The binder covers a largely helical surface of restriction endonuclease subunit S from Bacteroidota, where aromatic and aliphatic side chains lie among charged ones, next to a loop near the start of the target sequence.

Target sequence: MAFVCSHNTPYEKLPEGWAWCRLGDITKTIATKPYQILQSEIEKNGDFPVISQSANYIEGFSSDETKVLKVEDFIIVFGDHTRVVKYIDFDFIVGADGVKVILPNNNLSKYLYYLILNASYKIENRGYSRHFQFLQKEFFPLPPLAEQYRIVQKIETYFSFLNTIESNL

Starting minibinder, 77 residues: MLELLKLFLEKIEDFEEIREIAYKNGPKPFRFDALVEKYKEKLKNAGPKDYRDILESFILEFVFEMSEFDEEEEEEE

In silico complex, binder last:
């Protein structure tokens, strides 16, 4: 079953059941201010992980349950200034500024994480500037859900080879 | 800089097998070879702190390109 996205197709023909989509066709952005704490409020220990735009997967912790963003399936964090991309499938608190929280629409899988990750590697680093707009302008090839799972499996198999090589250095 | 790519290619026993599978089911082999050369140049011009990201980018670009063209070959038959 193919996703139907309303968009102009700037690229070559896709396989049957695939569609060209922009990020906004298949996700929404969550306002982060209600869930955000100050850098000075991030602690070494606590009940809830704090996610920032830094390269550290988890920046630290906080126990302020009033700031917790609840995650039912998964979300993607994109660092507006860093181009860092994180797959998050747990409840968390938002760190400092620059965190873009991307909530997938229905019938999306971890394939979305790898789409965004791939795009992030193609965005040229412009120092401390805003990069999310470039991600929003990209067109993404979106297959049926079953093909999404197969692609994710291939990617993760090859990443595991890369992990093995790094651990043996 | 190029040492990580060399080790990656040497330790992935089925890398040549992956090329052959892609050729049979997707784009012509020259796309794969061109992709490898592109990423060799990126690694040559990068520092060690960037090697992981460059290799991840290679894997992602390769898998996405393969997947887009696999079903296109079936339609040509």
């Amino acid at each position: 079953m193919a996703f139907v996205c309303s968009h102009n197709t700037p690229y070559e023909k896709l396989p049957e059941g695939w569609a060209w989509c922009r990020l906004g066709d298949i996700t929404k952005t969550i306002a982060t201010k209600p869930y955000q704490i100050l850098q000075s409020e991030i602690e070494k220990n606590g009940d809830f992980p704090v996610i920032s735009q830094s390269a550290n997967y988890i920046e630290g912790f906080s126990s302020d349950e009033t700031k917790v963003l609840k995650v039912e399936d998964f979300i993607i964090v994109f660092g507006d200034h860093t181009r860092v991309v994180k797959y998050i499938d747990f409840d968390f608190i938002v760190g400092a500024d620059g965190v873009k929280v991307i909530l997938p629409n229905n019938n999306l899988s971890k394939y979305l994480y790898y789409l965004i990750l791939n795009a992030s590697y193609k965005i040229e680093n412009r120092g401390y500037s805003r990069h999310f707009q470039f991600l929003q302008k990209e067109f993404f090839p979106l297959p049926p859900l079953a093909e999404q799972y197969r692609i994710v499996q291939k990617i993760e198999t090859y990443f595991s080879f890369l992990n093995t090589i790094e651990s043996n250095l | 800089m190029l040492e990580l790519l060399k080790l990656f290619l040497e330790k992935i026993e089925d890398f040549e097998e992956i090329r052959e599978i892609a050729y049979k089911n997707g784009p012509k082999p020259f796309r794969f070879d061109a992709l490898v050369e592109k990423y060799k140049e990126k690694l040559k011009n990068a520092g060690p702190k960037d090697y992981r990201d460059i290799l991840e980018s290679f894997i992602l670009e390769f898998v996405f390109e393969m997947s887009e063209f696999d079903e296109e070959e079936e339609e040509e038959e």

All structures and binding effects here come from computation, not from measurement. The binder's third helix makes most of the starting contacts, with support from its first helix and loops. Each round mutates the baseline, meaning the best design so far, and is compared with it.

## Round 1: Along the third helix

With Glu56 to Phe, Glu61 to Lys, Val63 to Trp and Ser67 to Ile installed, the binder is predicted to be far inferior to the baseline. No reliable model of the complex emerges. Val63 originally sits against target Lys154, Ile155 and Tyr158, where tryptophan may be too large, but the loss cannot be assigned to one mutation.

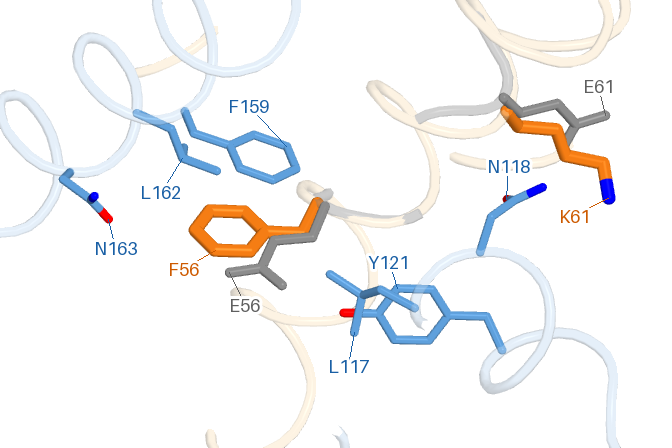
Glu56 to Phe and Glu61 to Lys near target Asn118, Tyr121 and Phe159, with old side chains gray, new ones orange and target residues blue. These views use one predicted model apiece and draw its polar contacts as dashes; the discussion ignores those that don't recur across predictions.

## Round 2: Charge at position 56

The predicted effect of Glu56 to Arg on binding is neutral, so the baseline stays. Like glutamate, arginine hydrogen-bonds to target Tyr121 and lies against Tyr121 and Phe159. The sign of the charge seems to matter little here.

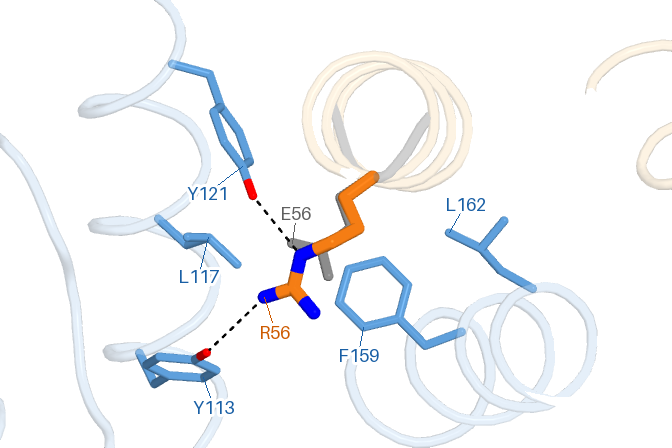
Glu56 to Arg beside target Tyr121 and Phe159.

## Round 3: Position 60

Carrying Leu60 to Glu, the binder is expected to be far weaker than the baseline. Leucine nestles among target Tyr114, Leu117, Asn118, Tyr121, Ile155 and Phe159, whereas the variant cannot be placed with confidence. Burying a carboxylate in this mostly nonpolar pocket probably strips away its water with little compensation.

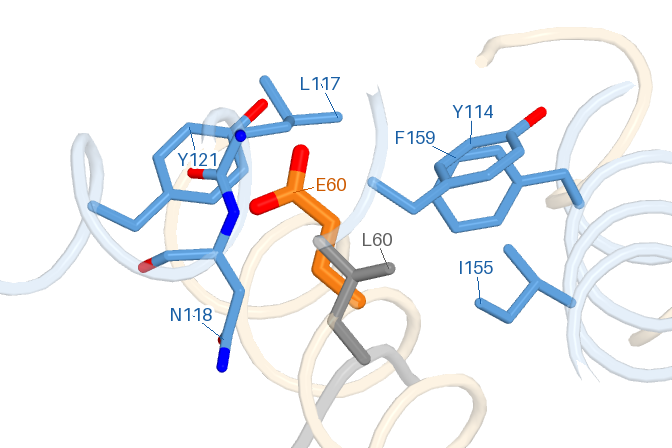
Leu60 to Glu, overlaid on the baseline pose, among target Tyr114, Leu117, Ile155 and Phe159.

## Round 4: Nonpolar positions on two helices

Together, Leu4 to Met, Phe8 to Trp, Ile59 to Leu and Phe64 to Tyr are computed to be strongly affinity-reducing. There is no trustworthy pose to inspect. In the baseline, Phe64 contacts target Tyr111, Leu115 and Ile151, among others, and Ile59 meets target Tyr158, Phe159 and Leu162. An added hydroxyl or altered branching could upset these fits, though neither is tested alone.

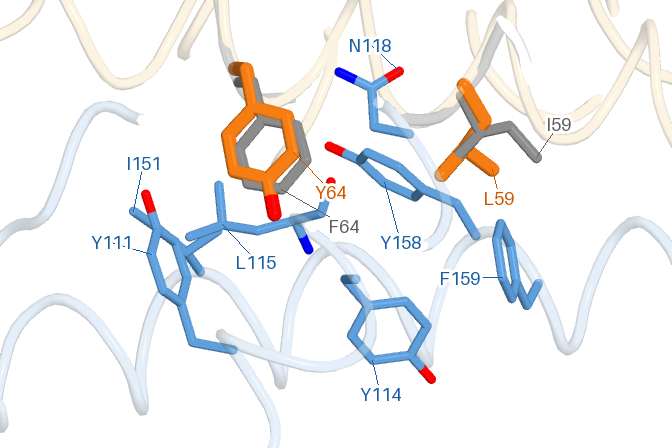
Phe64 to Tyr and Ile59 to Leu near target Tyr111, Leu115, Tyr158 and Phe159.

## Round 5: Positions 4, 12, 53 and 68

For the variant with Leu4 to Trp, Ile12 to Val, Asp53 to Phe and Glu68 to Val, we'd expect binding on par with the baseline's. Trp4 gains packing against target Ile165, Glu166 and Leu169, and Phe53 stays on target Tyr121. Val12, however, loses target Phe161, and Val68 loses target Trp18 and Pro141. Gains and losses may cancel, and none of the mutations is kept.

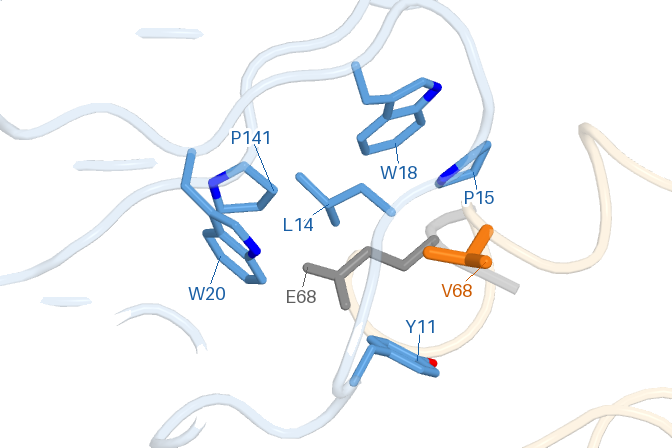
Glu68 to Val near target Pro15, Trp18 and Pro141.

## Round 6: Positions 12, 18, 56 and 75

With Ile12 to Leu, Ile18 to Val, Glu56 to Leu and Glu75 to Gln in place, predicted binding is far poorer. Leucine cannot make the hydrogen bond from position 56 to target Tyr121, but without a dependable structure the cause of the drop remains open.

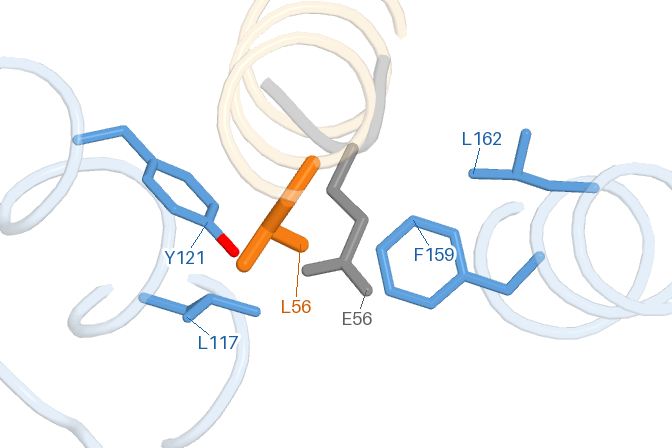
Glu56 to Leu, overlaid on the baseline pose, beside target Tyr121 and Phe159.

## Round 7: Bulk on the third helix

The modelled effect of Asp53 to Val, Leu55 to Trp, Ser57 to Trp and Val63 to Ile on binding is negative. All four positions keep their target partners, and Trp57 also reaches target Lys122. The contacts therefore do not explain the loss.

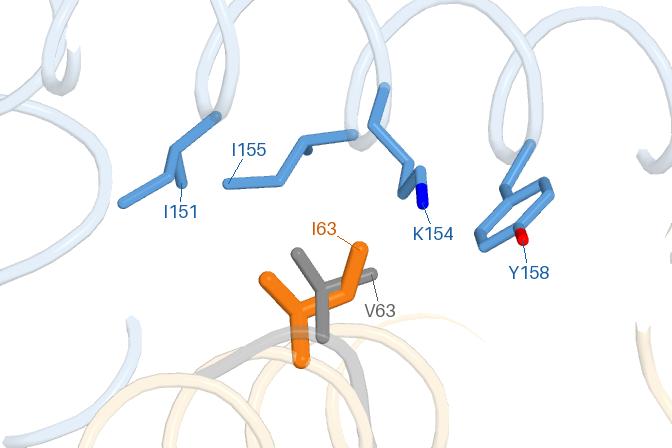
Val63 to Ile near target Lys154, Ile155 and Tyr158.

## Round 8: Positions 12, 18, 53 and 71

Carrying Ile12 to Leu, Ile18 to Thr, Asp53 to Glu and Glu71 to Ser, the binder is predicted to be no different from the baseline. Position 12 moves from target Phe161 to Tyr158, while binder Phe15 takes up the vacated contact. Thr18 trades packing for a hydrogen bond to target Tyr158, and Ser71 removes a negative charge near target Glu147, with no net benefit.

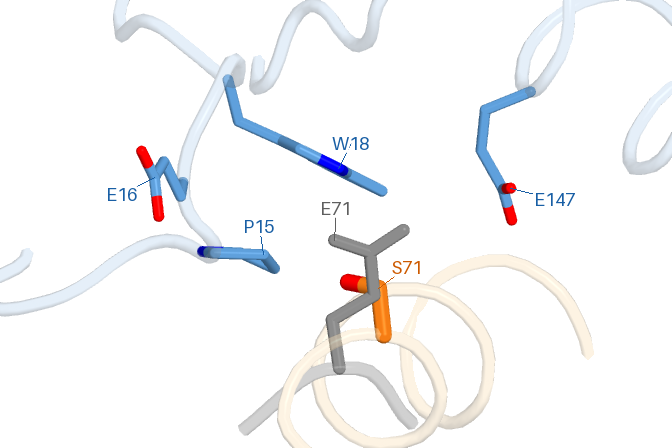
Glu71 to Ser near target Pro15 and Glu147.

## Round 9: Size at position 56

Glu56 to Ser is computed to be affinity-neutral. Serine still touches target Tyr121 and Phe159 but makes no hydrogen bond to the tyrosine. That bond appears dispensable, so its loss alone is unlikely to explain round 6.

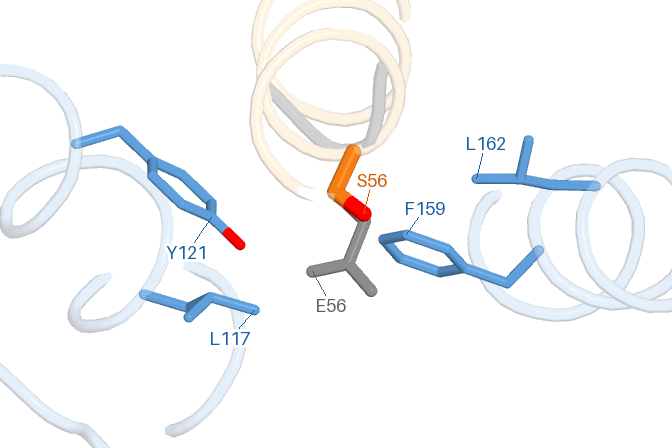
Glu56 to Ser beside target Tyr121 and Phe159.

## Round 10: Position 72

For the Glu72 to Leu variant, we'd expect binding to match the baseline's. Glutamate has no lasting partner, while leucine rests against target Lys13 and Pro15. Packing between two loops may be too exposed or mobile to add much.

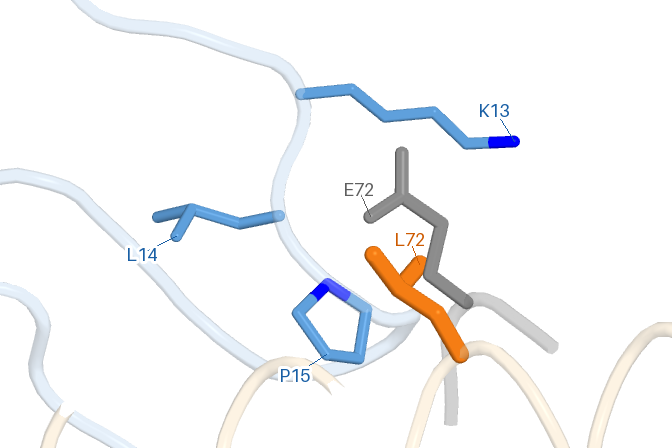
Glu72 to Leu beside target Lys13, Leu14 and Pro15.

## Round 11: Position 18

With Ile18 to Glu installed, the binder is modelled as equivalent to the baseline. This loop residue exchanges contact with target Tyr158 for contact with target Lys154, suggesting that it need not be hydrophobic.

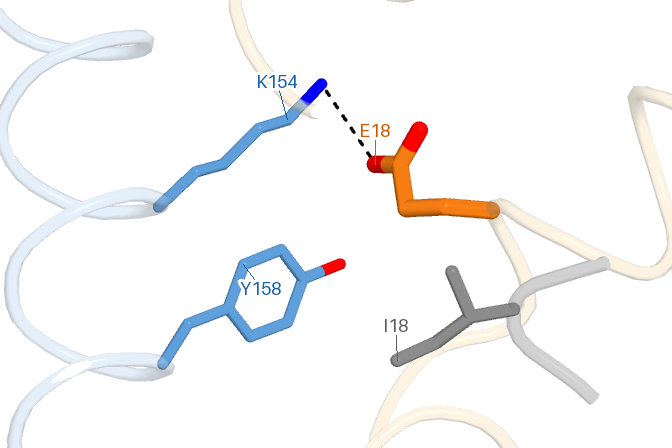
Ile18 to Glu near target Lys154 and Tyr158.

## Round 12: Positions 8, 14, 52 and 68

Phe8 to Tyr, Asp14 to His, Arg52 to Leu and Glu68 to Tyr have a negative effect on predicted binding. Both tyrosines retain their predecessors' contacts, and position 14 stays off the target. Leu52 still meets target Leu162 but gives up a hydrogen bond to target Asn163 and a salt bridge with target Glu166. This is a plausible cause, although it is not isolated.

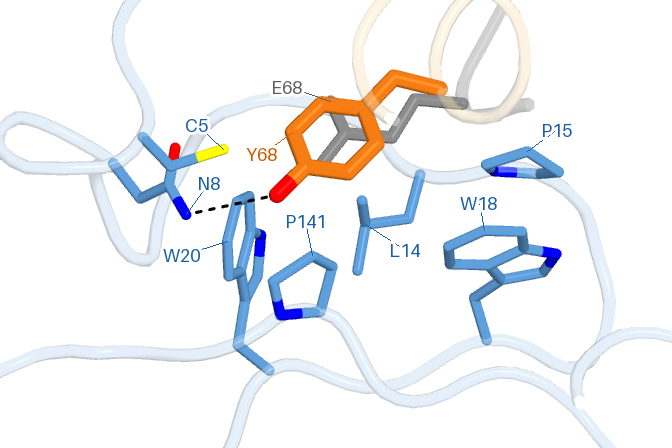
Glu68 to Tyr near target Trp18 and Pro141.

## Round 13: Position 63

Carrying Val63 to Tyr, the binder is expected to be weaker than the baseline, which is still the starting design. Tyrosine keeps valine's contacts with target Lys154, Ile155 and Tyr158, but the pose shifts. Binder Phe64 and Ser67 lose target Ile151, and binder Phe62 loses target Tyr158. The larger ring probably displaces the helix, and new contacts from binder Asp53 and Phe69 do not make up for it.

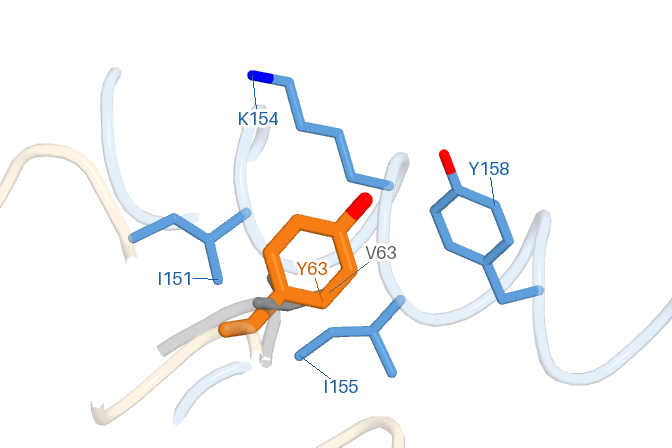
Val63 to Tyr among target Ile151, Lys154, Ile155 and Tyr158.

## Round 14: Positions 8, 57, 62 and 68

Together, Phe8 to Leu, Ser57 to Glu, Phe62 to Leu and Glu68 to Ile are predicted to be affinity-enhancing, and all four enter the baseline. Where Glu68 lay against target Trp18 and Pro141, isoleucine meets target Pro15 and Trp18, plausibly a better match for these rings. Glu57 stays on target Tyr121, while both leucines touch the target less than the phenylalanines did. No single mutation can be credited.

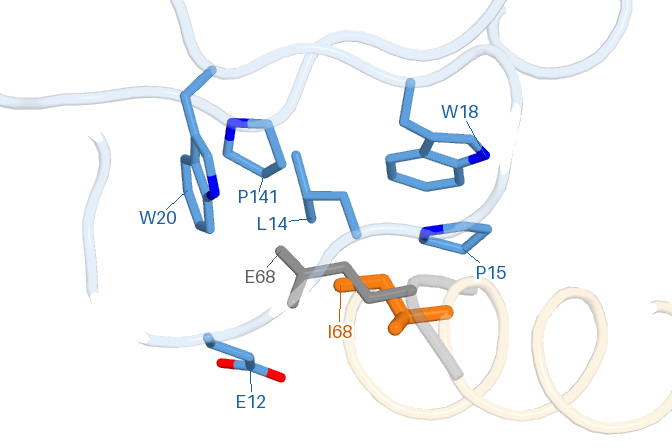
Glu68 to Ile near target Pro15, Trp18 and Pro141.

## Round 15: Position 71

For the Glu71 to Met variant, we'd expect binding level with the new baseline's. Methionine keeps target Pro15 and replaces a like-charge approach to target Glu147 with packing, but loses target Trp18. These changes may offset each other.

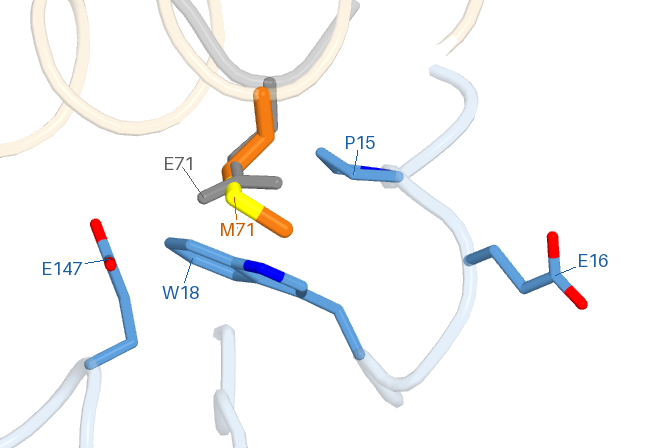
Glu71 to Met near target Pro15, Trp18 and Glu147.

## Round 16: Position 75

With Glu75 to Pro in place, predicted binding is essentially unchanged. Glutamate hydrogen-bonds to the backbone of target Glu16 while sitting near that residue's negative charge. Proline makes no steady contact, apparently shedding an attraction and a repulsion together.

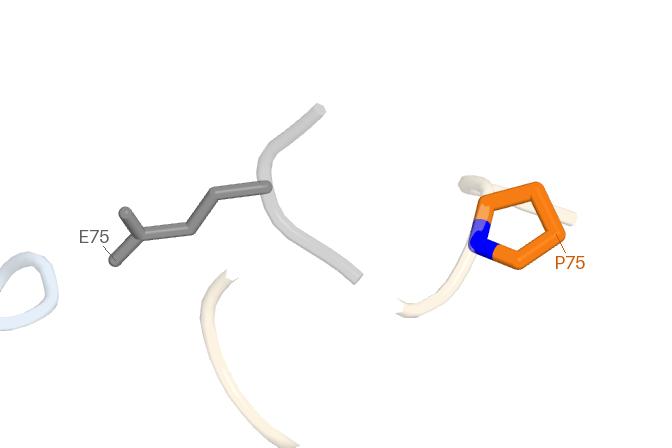
Glu75 to Pro, with the old binder overlaid on the new pose and no target residue near enough to draw.

## Round 17: Four charged positions

The computed effect of Arg31 to Glu, Asp53 to Glu, Glu71 to Met and Glu72 to Arg on binding is neutral, and none is retained. Position 31 loses its salt bridge with target Glu12, but binder Glu65 also no longer lies near that acid. New packing, including binder Phe15 against target Thr157 and Phe161, may help balance the loss.

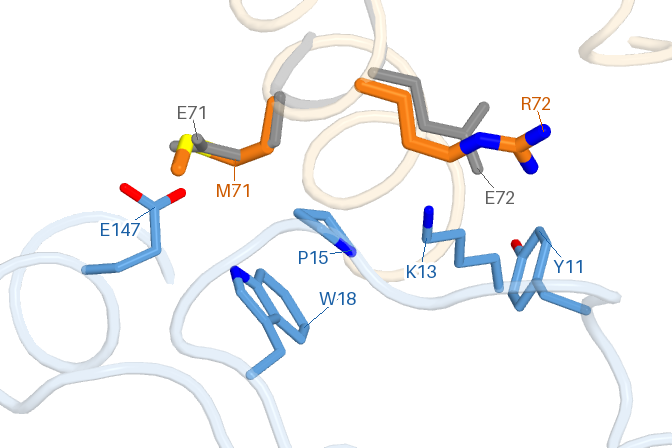
Glu71 to Met and Glu72 to Arg near target Pro15, Trp18 and Glu147.

## Round 18: Position 65

Carrying Glu65 to Asn, the binder is predicted to be stronger than the baseline and replaces it. Glutamate lies near target Glu12, whereas neutral asparagine has no stable target contact. Relief of repulsion may contribute, though the same pairing disappears without a gain in rounds 16 and 17. Adjustments elsewhere may also matter: binder Glu16 gains a salt bridge with target Lys154, and binder Phe15 settles against target Thr157 and Phe161.

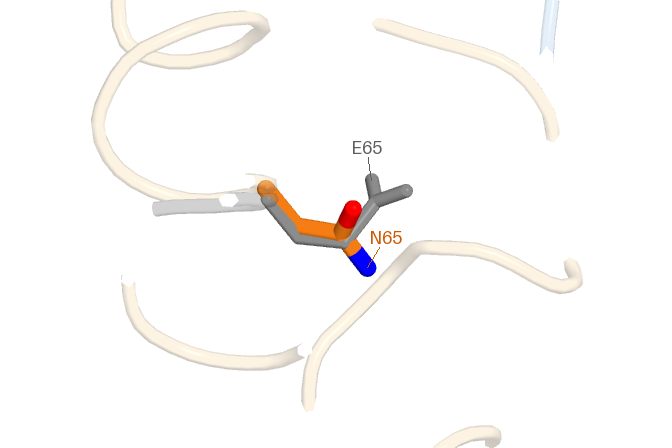
Glu65 to Asn, with no target residue near enough to draw.

## The resulting design

The best design combines Phe8 to Leu, Ser57 to Glu, Phe62 to Leu, Glu65 to Asn and Glu68 to Ile. It is predicted to bind far better than the start, with a confidently modelled interface.

Final sequence: MLELLKLLLEKIEDFEEIREIAYKNGPKPFRFDALVEKYKEKLKNAGPKDYRDILEEFILELVFNMSIFDEEEEEEE

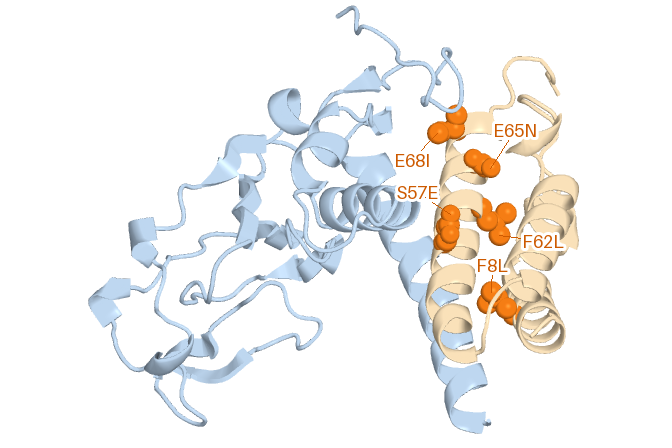
The final complex, with the target pale blue, the binder pale orange and side chains that differ from the start as orange spheres.

## What this target wants

The predictions favor a hydrophobic face on the binder's third helix, with Ile59, Leu60, Val63 and Phe64 set against the target's helices. Position 60 is best kept nonpolar and position 63 small. Beside this core, the favored design places Ile68 against target Tyr11, Trp18 and Pro141, while binder Ile12 and Phe15 cover target Tyr158 and Phe161.

Complementary charges border this face. Binder Arg52 pairs with target Glu166, binder Glu57 and Glu61 with target Lys122, and binder Glu16 with target Lys154. Neutral asparagine is preferred to glutamate at binder position 65, and position 56 accepts polar side chains of either charge or none.

The predictions argue against an acid at position 60, a large ring at 63 and, less certainly, removing Arg52 or loading the third helix with extra hydrophobic bulk. The mutations tried in the binder's tail, at positions 71, 72 and 75, bring no predicted gain.